# Mutating a nanobody against an ArsR-type protein

The target is an HTH arsR-type domain-containing protein from the Terrabacteria group.

Target sequence: MNQSYLDSNNMGKTTRFLNGLSDPMRLQILSILGKKGRMNVGEISSNFKISRPAISHHLRILKDAGIVQYEKTGQEVYYWMDQDYIVYHLRNLANEMSSFSK

Starting nanobody, numbered sequentially rather than by an antibody scheme: QVQLVETGGGLVQTGGSLRLSCKASGRTSSLIIMGWFRQAPGKERDFVAKINLVYDVITYADSVKGRFTISRDNASNMVYLLMNNLKPEDTAVYYCAAIVRTRGWSQRAENYDYWGQGTQVTVSS

This is the structural model for those sequences.
């Protein structure tokens, strides 16, 4: 058996990744980042009716899950989607699920 | 520092094929992404393809999907762009580029740290 994507060393990262995606607001934030790319918190917040601190909370969850990257530039914090990390996890999960037949 | 050198450009007829090569040298252990851009006369550099060297995730521009294939050889620090079914609109200078620290979308030329000198690809009718 090859080293499993779902082994104990990778399970924590996989769980945080899935938890990061598992929220309607966070999916909407990702959709906007996917369309507009690099955005600061103010720009992201302007697309939603919830408070700026609530948006910042969601961004922290996405960041801790590895789903977004960030950079402080001046007094602003900019975010963008780590698309390759997302694709990596989704492809590896799909591959793992499809291999369960033996 | 990282140095990038492209080879393989040239003149080819419509429908033909070329393979571009990019050799990376220097501090290559820090490379995260390698990609190809192209610039036609009077136009901006346009994204063509990239490969994430950490995750092996590949991305193509829509205009080249199904015709171009990016690949790599880790042992030689080489990245390749196989271009099939070439069209006159593919005529451009092709640049190899690399990212060692991400700062945004990797389809955006402004986010790449190192660039090769470019190699001309000319597709005649």
């Amino acid at each position: 058996m090859n080293q499993s994507y779902l082994d104990s060393n990778n399970m924590g990262k996989t769980t945080r990744f899935l938890n990061g995606l598992s929220d309607p607001m966070r999916l909407q934030i990702l959709s906007i980042l996917g369309k507009k790319g690099r955005m600061n918190v103010g720009e992201i917040s302007s697309n939603f009716k919830i408070s700026r601190p609530a948006i910042s909370h969601h961004l922290r969850i996405l960041k801790d899950a590895g789903i977004v990257q960030y950079e402080k530039t001046g007094q602003e914090v900019y975010y963008w989607m780590d698309q390759d990390y997302i694709v990596y996890h989704l492809r590896n999960l799909a591959n793992e699920m499809s291999s369960f037949s033996k | 520092q990282v140095q990038l050198v492209e080879t393989g450009g040239g003149l080819v007829q419509t429908g033909g094929s070329l393979r571009l090569s990019c050799k990376a040298s220097g501090r290559t252990s820090s490379l995260i992404i390698m990609g190809w851009f192209r610039q036609a006369p009077g136009k901006e550099r346009d994204f063509v393809a990239k490969i994430n060297l950490v995750y092996d995730v590949i991305t193509y521009a829509d205009s080249v999907k199904g015709r171009f294939t990016i690949s790599r050889d880790n042992a030689s620090n080489m990245v390749y762009l196989l271009m099939n079914n070439l069209k006159p609109e593919d005529t451009a200078v092709y640049y190899c580029a690399a990212i060692v620290r991400t700062r945004g979308w990797s389809q955006r030329a402004e986010n790449y740290d190192y660039w090769g000198q470019g190699t001309q690809v000319t597709v005649s009718s």

Every structure here is predicted, and every outcome comes from comparing computed interfaces rather than from measurement.

## 1. Y55V + G104M

Is Y55V + G104M in the nanobody favourable or unfavourable for predicted binding? Strongly unfavourable.

Binder Y55, in CDR2, lies against the target's helical residues D84, Y85 and Y88, while G104, in CDR3, grazes target W80. Valine offers less surface than tyrosine, and methionine needs more room than glycine. Either could explain why the variant finds no reliable placement.

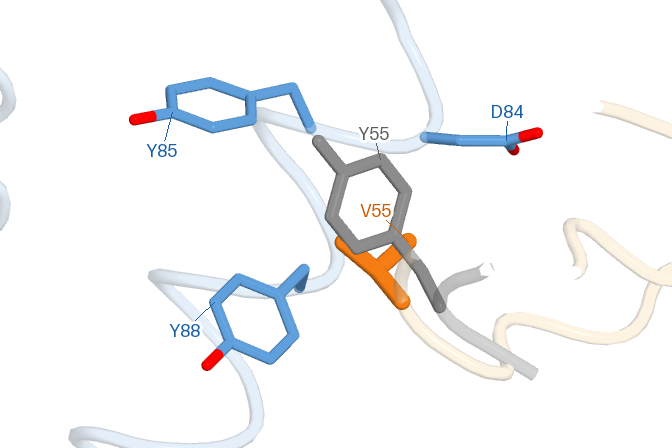
Y55V beside target D84, Y85 and Y88, with the old side chain gray, the new one orange and target residues blue. These views use one predicted model apiece and draw its polar contacts as dashes; the text goes by what most predictions agree on, which may be fewer bonds.

## 2. R103G + W105G

Does R103G + W105G leave modelled binding unchanged? No, it drops sharply.

In CDR3, R103 makes a backbone hydrogen bond with target R38, and W105 covers target G34 through G37. With glycine at both positions, no convincing complex emerges. Removing these large side chains probably both shrinks the interface and loosens the loop.

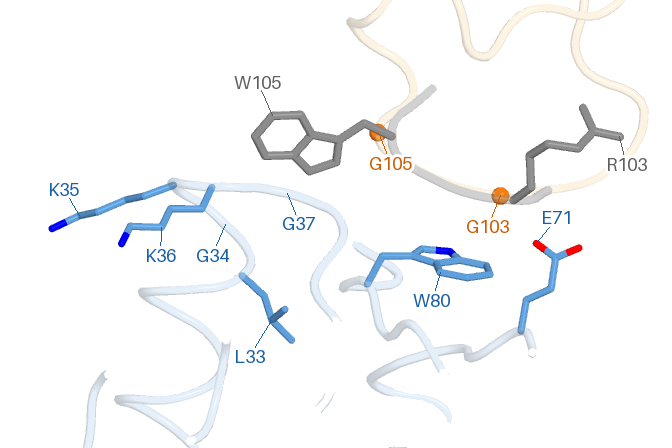
R103G + W105G with target L33 through G37, E71 and W80.

## 3. W105P + Q107N

With W105P + Q107N, is binding expected to be better or worse than in the incumbent, still the starting design? Better, and both mutations are carried forward.

P105 trades tryptophan's spread for packing against target G37 and W80, perhaps also stiffening CDR3. Nearby, N107 loses glutamine's faint touch on target Q83, while binder Y55 gains a backbone hydrogen bond to target R91. Neither mutation can be credited alone.

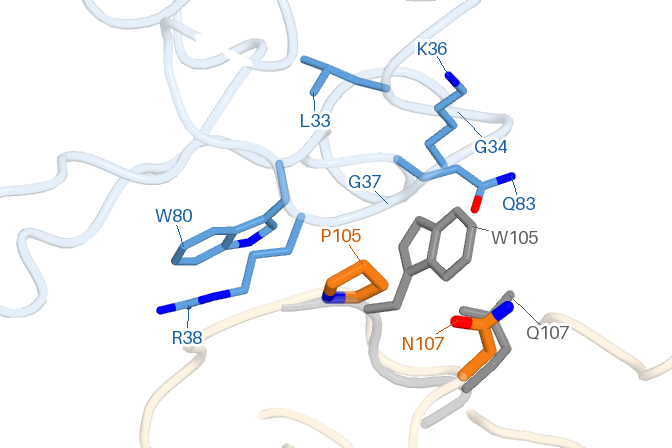
W105P + Q107N among target residues including G37, W80 and Q83.

## 4. Y55V + T59R

Would you call Y55V + T59R favourable or unfavourable? Heavily unfavourable for predicted binding.

The variant has no dependable docking position. Valine again removes the ring that meets the target helix, and arginine adds bulk and charge where CDR2's T59 only brushes target D84. Suspicion falls on Y55V, though it is not isolated.

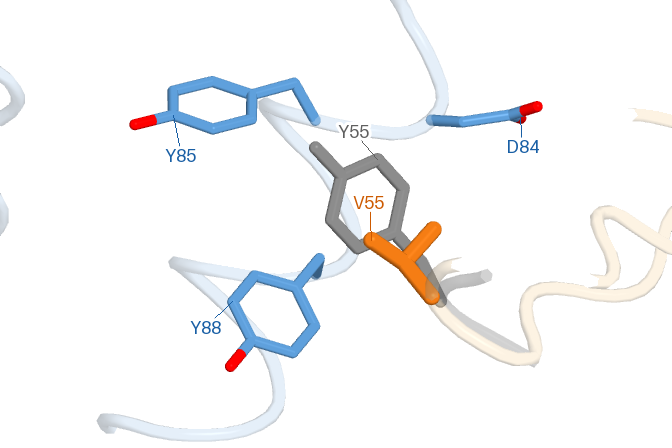
Y55V next to target D84, Y85 and Y88.

## 5. I33E + N52M

Is computed binding the same after I33E + N52M? No, it falls a long way.

Binder N52, in CDR2, nestles against target D84 and hydrogen-bonds to it, a bond methionine's side chain cannot donate. I33, in CDR1, skims that same aspartate, so glutamate there may be repelled. The variant cannot be placed with confidence.

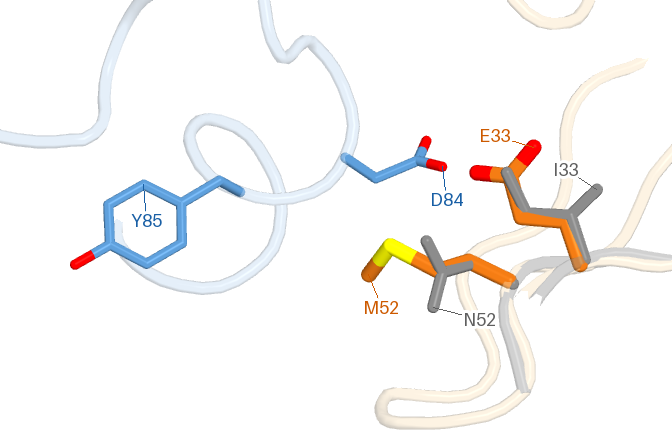
I33E + N52M overlaid on the incumbent's pose, with target D84 and Y85.

## 6. T102W + G104R

Should T102W + G104R bind better or worse than the incumbent? Far worse, by prediction.

Binder T102 hydrogen-bonds to Q69 on a target strand, and G104 sits at the edge of target W80. The variant's binding mode is uncertain, but two bulky replacements plausibly crowd this stretch of CDR3.

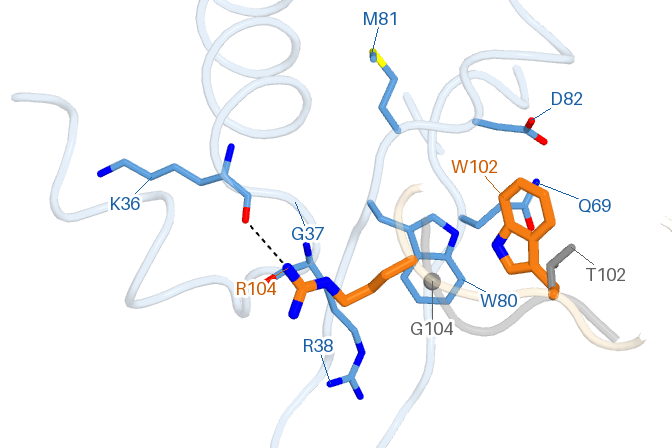
T102W + G104R among target residues including Q69, W80 and D82.

## 7. R101M + P105A

Does the prediction favour or disfavour R101M + P105A? It strongly disfavours the pair.

In the incumbent's CDR3, R101 forms a salt bridge with target E71, and P105 rests against target G37 and W80. Neither replacement keeps a lasting contact. Methionine lacks the charge, and alanine lacks proline's ring and backbone restraint, so both may contribute.

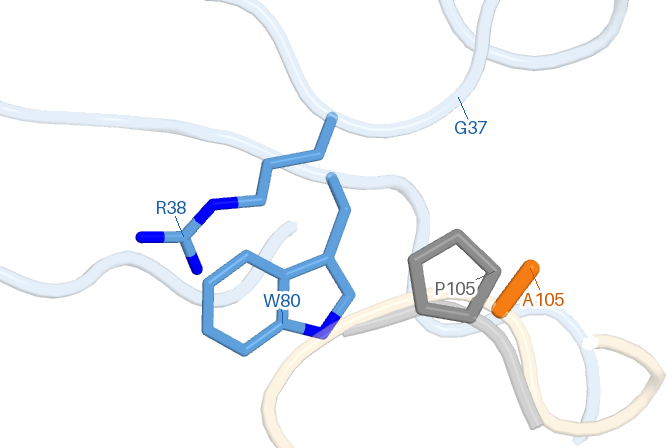
P105A with target G37, R38 and W80.

## 8. Y55S + V57T

Does Y55S + V57T leave binding unchanged? No, predicted binding goes down steeply.

Together, CDR2's Y55 and V57 cover target D84, Y85, V87 and Y88. Serine removes the ring, and threonine swaps a methyl for a hydroxyl. No credible complex results, perhaps because small polar groups suit this largely hydrophobic patch poorly.

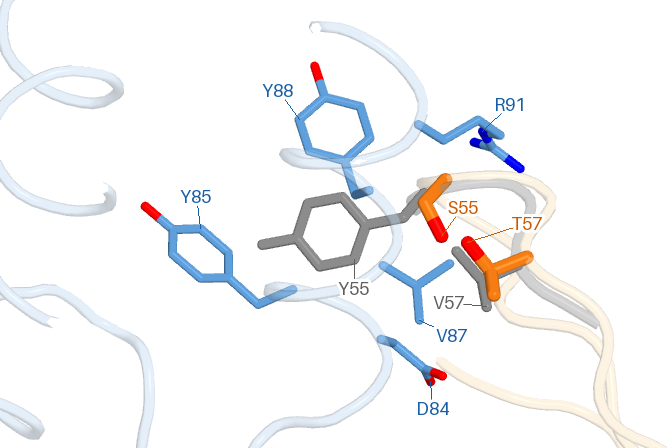
Y55S + V57T superimposed on the incumbent's pose, with target D84, Y85, V87, Y88 and R91.

## 9. D56P + R101K

Is binding better or worse with D56P + R101K? Neither; it is modelled as about equal, and the incumbent stays.

In CDR2, the backbone hydrogen bonds from D56 and Y55 to target R91 disappear, but P56 now leans on target Y88. Binder K101, though still positive, loses the bridge to target E71. Either the new packing offsets these losses or those bonds contribute little.

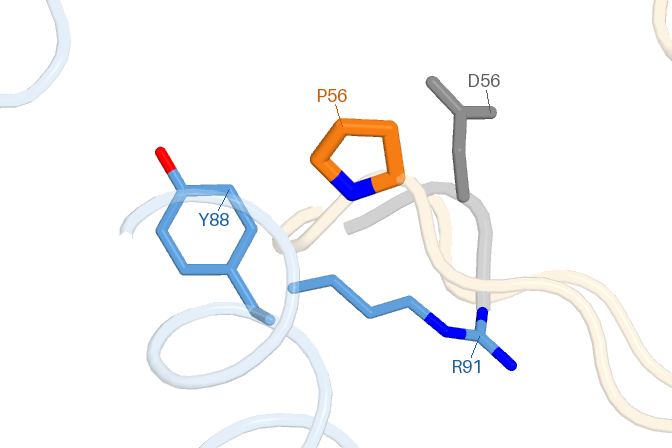
D56P beside target Y88 and R91.

## 10. Y55N + D56Y

Is Y55N + D56Y favourable or unfavourable? Very unfavourable for computed binding.

Binder Y55 supplies packing on the target helix, and both it and D56 make backbone hydrogen bonds to target R91. The variant has no trustworthy placement, suggesting that a ring at 56 cannot stand in for the ring at 55.

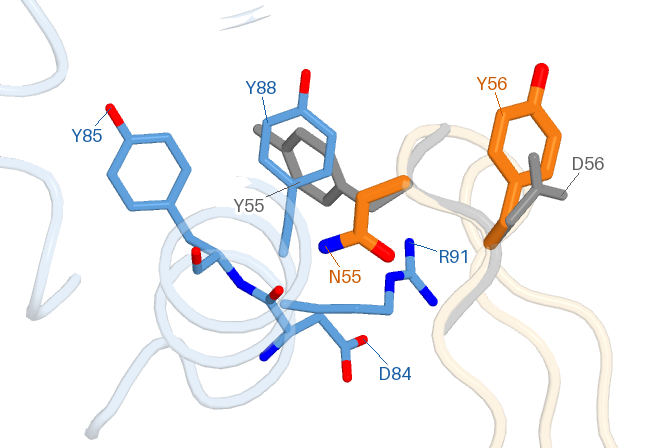
Y55N + D56Y laid over the incumbent's pose, with target D84, Y85, Y88 and R91.

## 11. T59N + T102R

Does predicted binding stay level with T59N + T102R? Yes, roughly, so the incumbent remains.

Binder R102 exchanges threonine's hydrogen bond to target Q69 for packing there and a salt bridge with target D82. N59 only skirts target Q83 and D84, and Y55 loses its bond to target R91. The gains and losses may cancel.

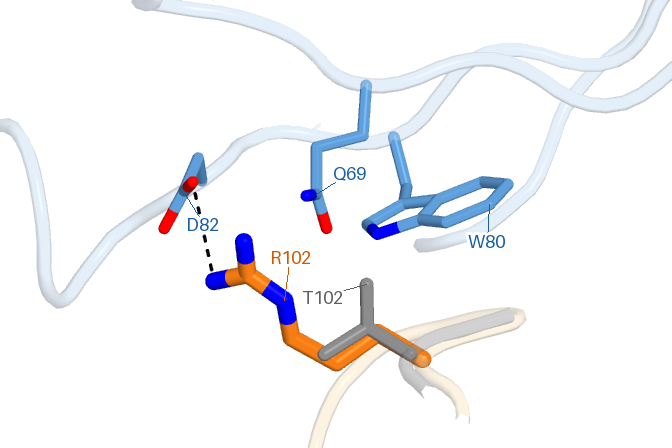
T102R with target Q69, W80 and D82.

## 12. D56S + G104R

Would D56S + G104R bind better or worse than the incumbent? Much worse, the prediction says.

No reliable complex forms. Binder D56 bonds to target R91, but variant 9 gives that up without net cost. The likelier cause is G104R, also present in variant 6: beside target W80, the loop may need glycine's small size or backbone freedom.

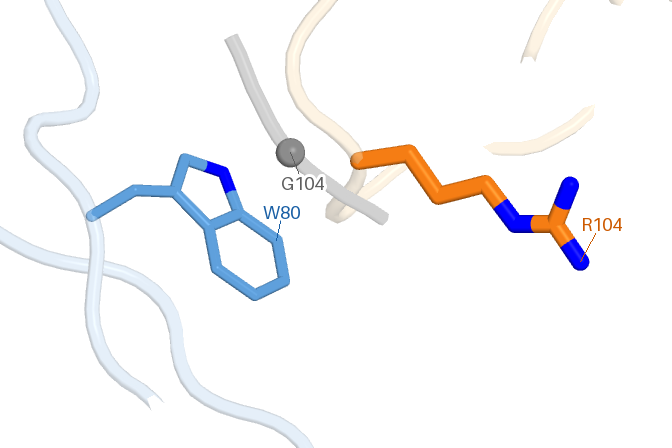
G104R beside target W80.

## 13. I33Y + P105Q

Does I33Y + P105Q help or hurt modelled binding? It hurts badly.

Glutamine puts a flexible polar chain where binder P105 fits against target G37 and W80, and tyrosine enlarges a residue that only grazes target D84. Either could disturb the fit, and the variant's placement is too doubtful to say which.

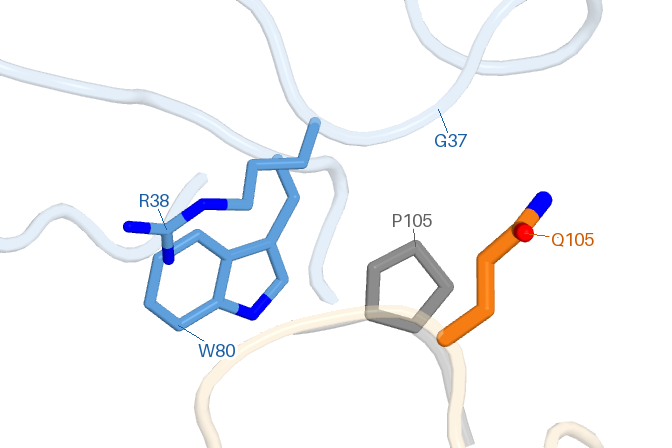
P105Q with target G37, R38 and W80.

## 14. N52G + R103E

Is binding unaffected by N52G + R103E? No, it is predicted to fall sharply.

Glycine removes the binder amide that hydrogen-bonds to target D84. R103's bond to target R38 involves backbone and could in principle survive, but glutamate may be repelled by nearby target E71. The variant settles into no convincing arrangement.

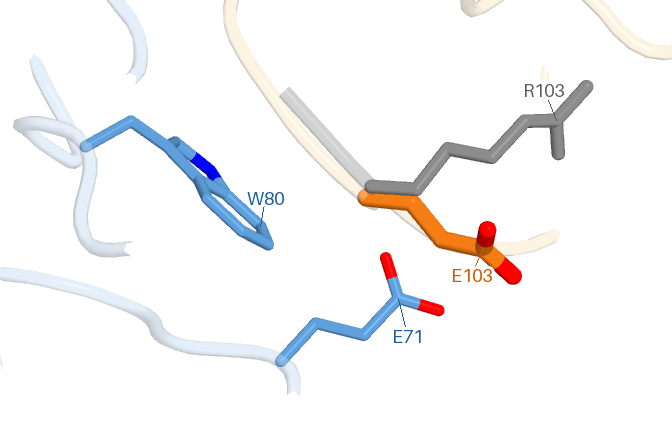
R103E overlaid on the incumbent's pose, with target E71 and W80.

## 15. Y55I + T59H

Does Y55I + T59H leave predicted binding better or worse? Worse.

Binder I55 still meets target D84 and Y88, but lacks tyrosine's contact with target Y85 and its backbone bond to R91. H59 brushes target Q83 instead of D84. Isoleucine seems to do part of the ring's job, which may explain a milder decline than in the valine variants.

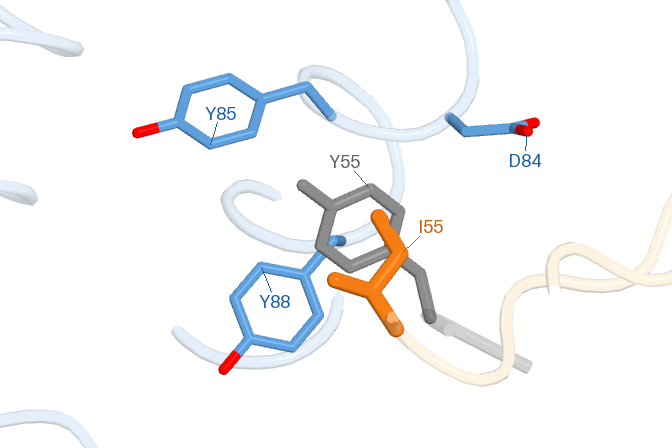
Y55I with target D84, Y85 and Y88.

## 16. R103H + N107V

Is R103H + N107V favourable or unfavourable? Favourable for predicted binding, and this variant becomes the incumbent.

Binder H103 keeps the backbone hydrogen bond to target R38 and adds a hydrogen bond to target E71, whose carboxylate suits a histidine donor. V107, like N107, has no persistent contact, and Y55's bond to target R91 goes. The new bond plausibly explains the gain, though valine could act indirectly.

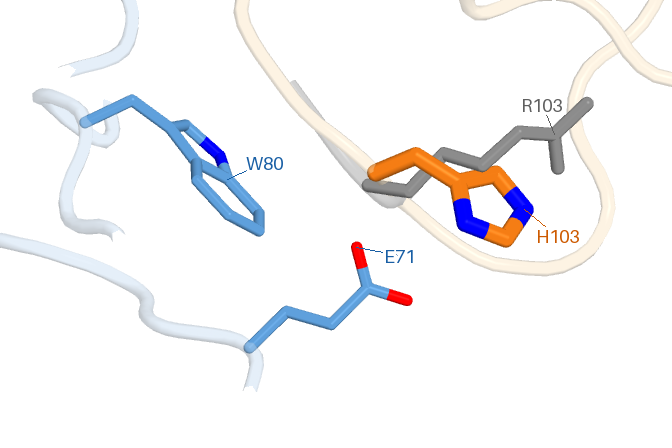
R103H beside target E71 and W80.

## 17. I33Y + R101S

Does I33Y + R101S leave computed binding unchanged? No, it goes far down.

Binder Y33 turns a glancing contact with target D84 into packing and a hydrogen bond. But the nanobody shifts, Y55 comes off that aspartate, and S101 loses the salt bridge to target E71. A new contact can evidently come at the expense of the wider fit.

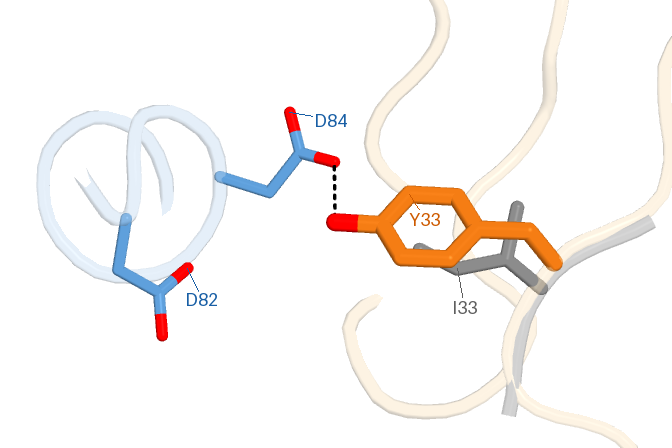
I33Y with target D82 and D84.

## 18. Y55V + G104S

Should Y55V + G104S bind better or worse than the incumbent? Far worse, as modelled.

Even with a small replacement for glycine beside target W80, the variant has no dependable placement. Losing binder Y55's coverage of target D84, Y85 and Y88 is a likely cause, although serine may also strain CDR3.

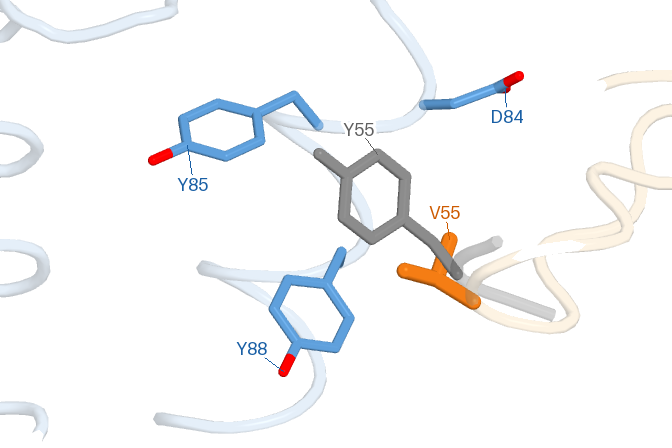
Y55V superimposed on the incumbent's pose, with target D84, Y85 and Y88.

## 19. Y55L + H103L

Is Y55L + H103L favourable or unfavourable for expected binding? Strongly unfavourable.

Leucine can reproduce neither binder Y55's flat face against the target helix nor H103's side-chain capacity to hydrogen-bond with target E71. No credible complex appears, suggesting that hydrophobicity alone is not enough at one or both sites.

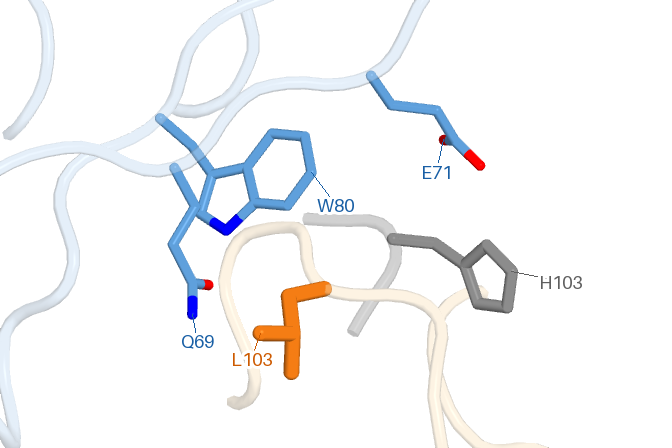
H103L laid over the incumbent's pose, with target Q69, E71 and W80.

## What does this target want from a binder?

The best design is variant 16, carrying W105P + R103H + Q107V relative to the start, with position 107 changed by way of asparagine. It is predicted to bind far better than the starting nanobody, with moderate confidence in the modelled interface.

Final sequence: QVQLVETGGGLVQTGGSLRLSCKASGRTSSLIIMGWFRQAPGKERDFVAKINLVYDVITYADSVKGRFTISRDNASNMVYLLMNNLKPEDTAVYYCAAIVRTHGPSVRAENYDYWGQGTQVTVSS

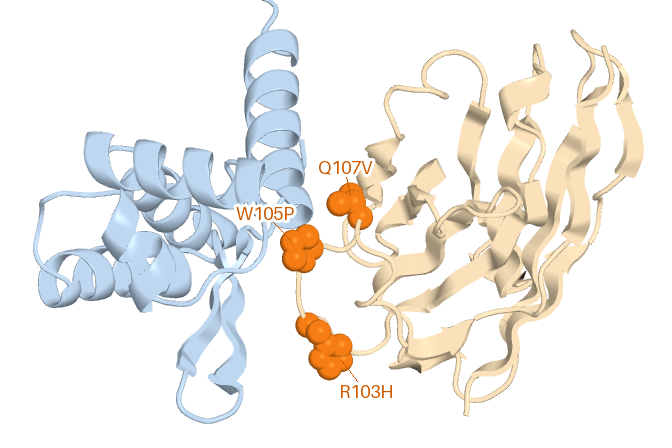
The final complex, with the target pale blue, the binder pale orange and side chains that differ from the start as orange spheres.

Against the target helix, the predictions favour a CDR2 that combines polar partners with packing. Binder K50 offers target D84 a positive charge, and N52 offers it a hydrogen bond. Aromatic Y55 and hydrophobic V57 together cover that aspartate and target Y85, V87 and Y88.

Against the target's strands and loop, they favour a CDR3 with R101 and H103 engaging target E71, a backbone bond from H103 to target R38, a polar partner for target Q69 at 102, glycine at 104, and proline at 105 against target G37 and W80. Binder positions 56, 59 and 102 accept some substitutions, as does 101 with lysine, and Y55's bond to target R91 appears dispensable.

The predictions argue against removing the binder's ring at 55, enlarging 33 or 104, replacing proline at 105 with alanine or glutamine, and placing acidic side chains near target D84 or E71. Because every variant changes two residues, each of these preferences remains an inference.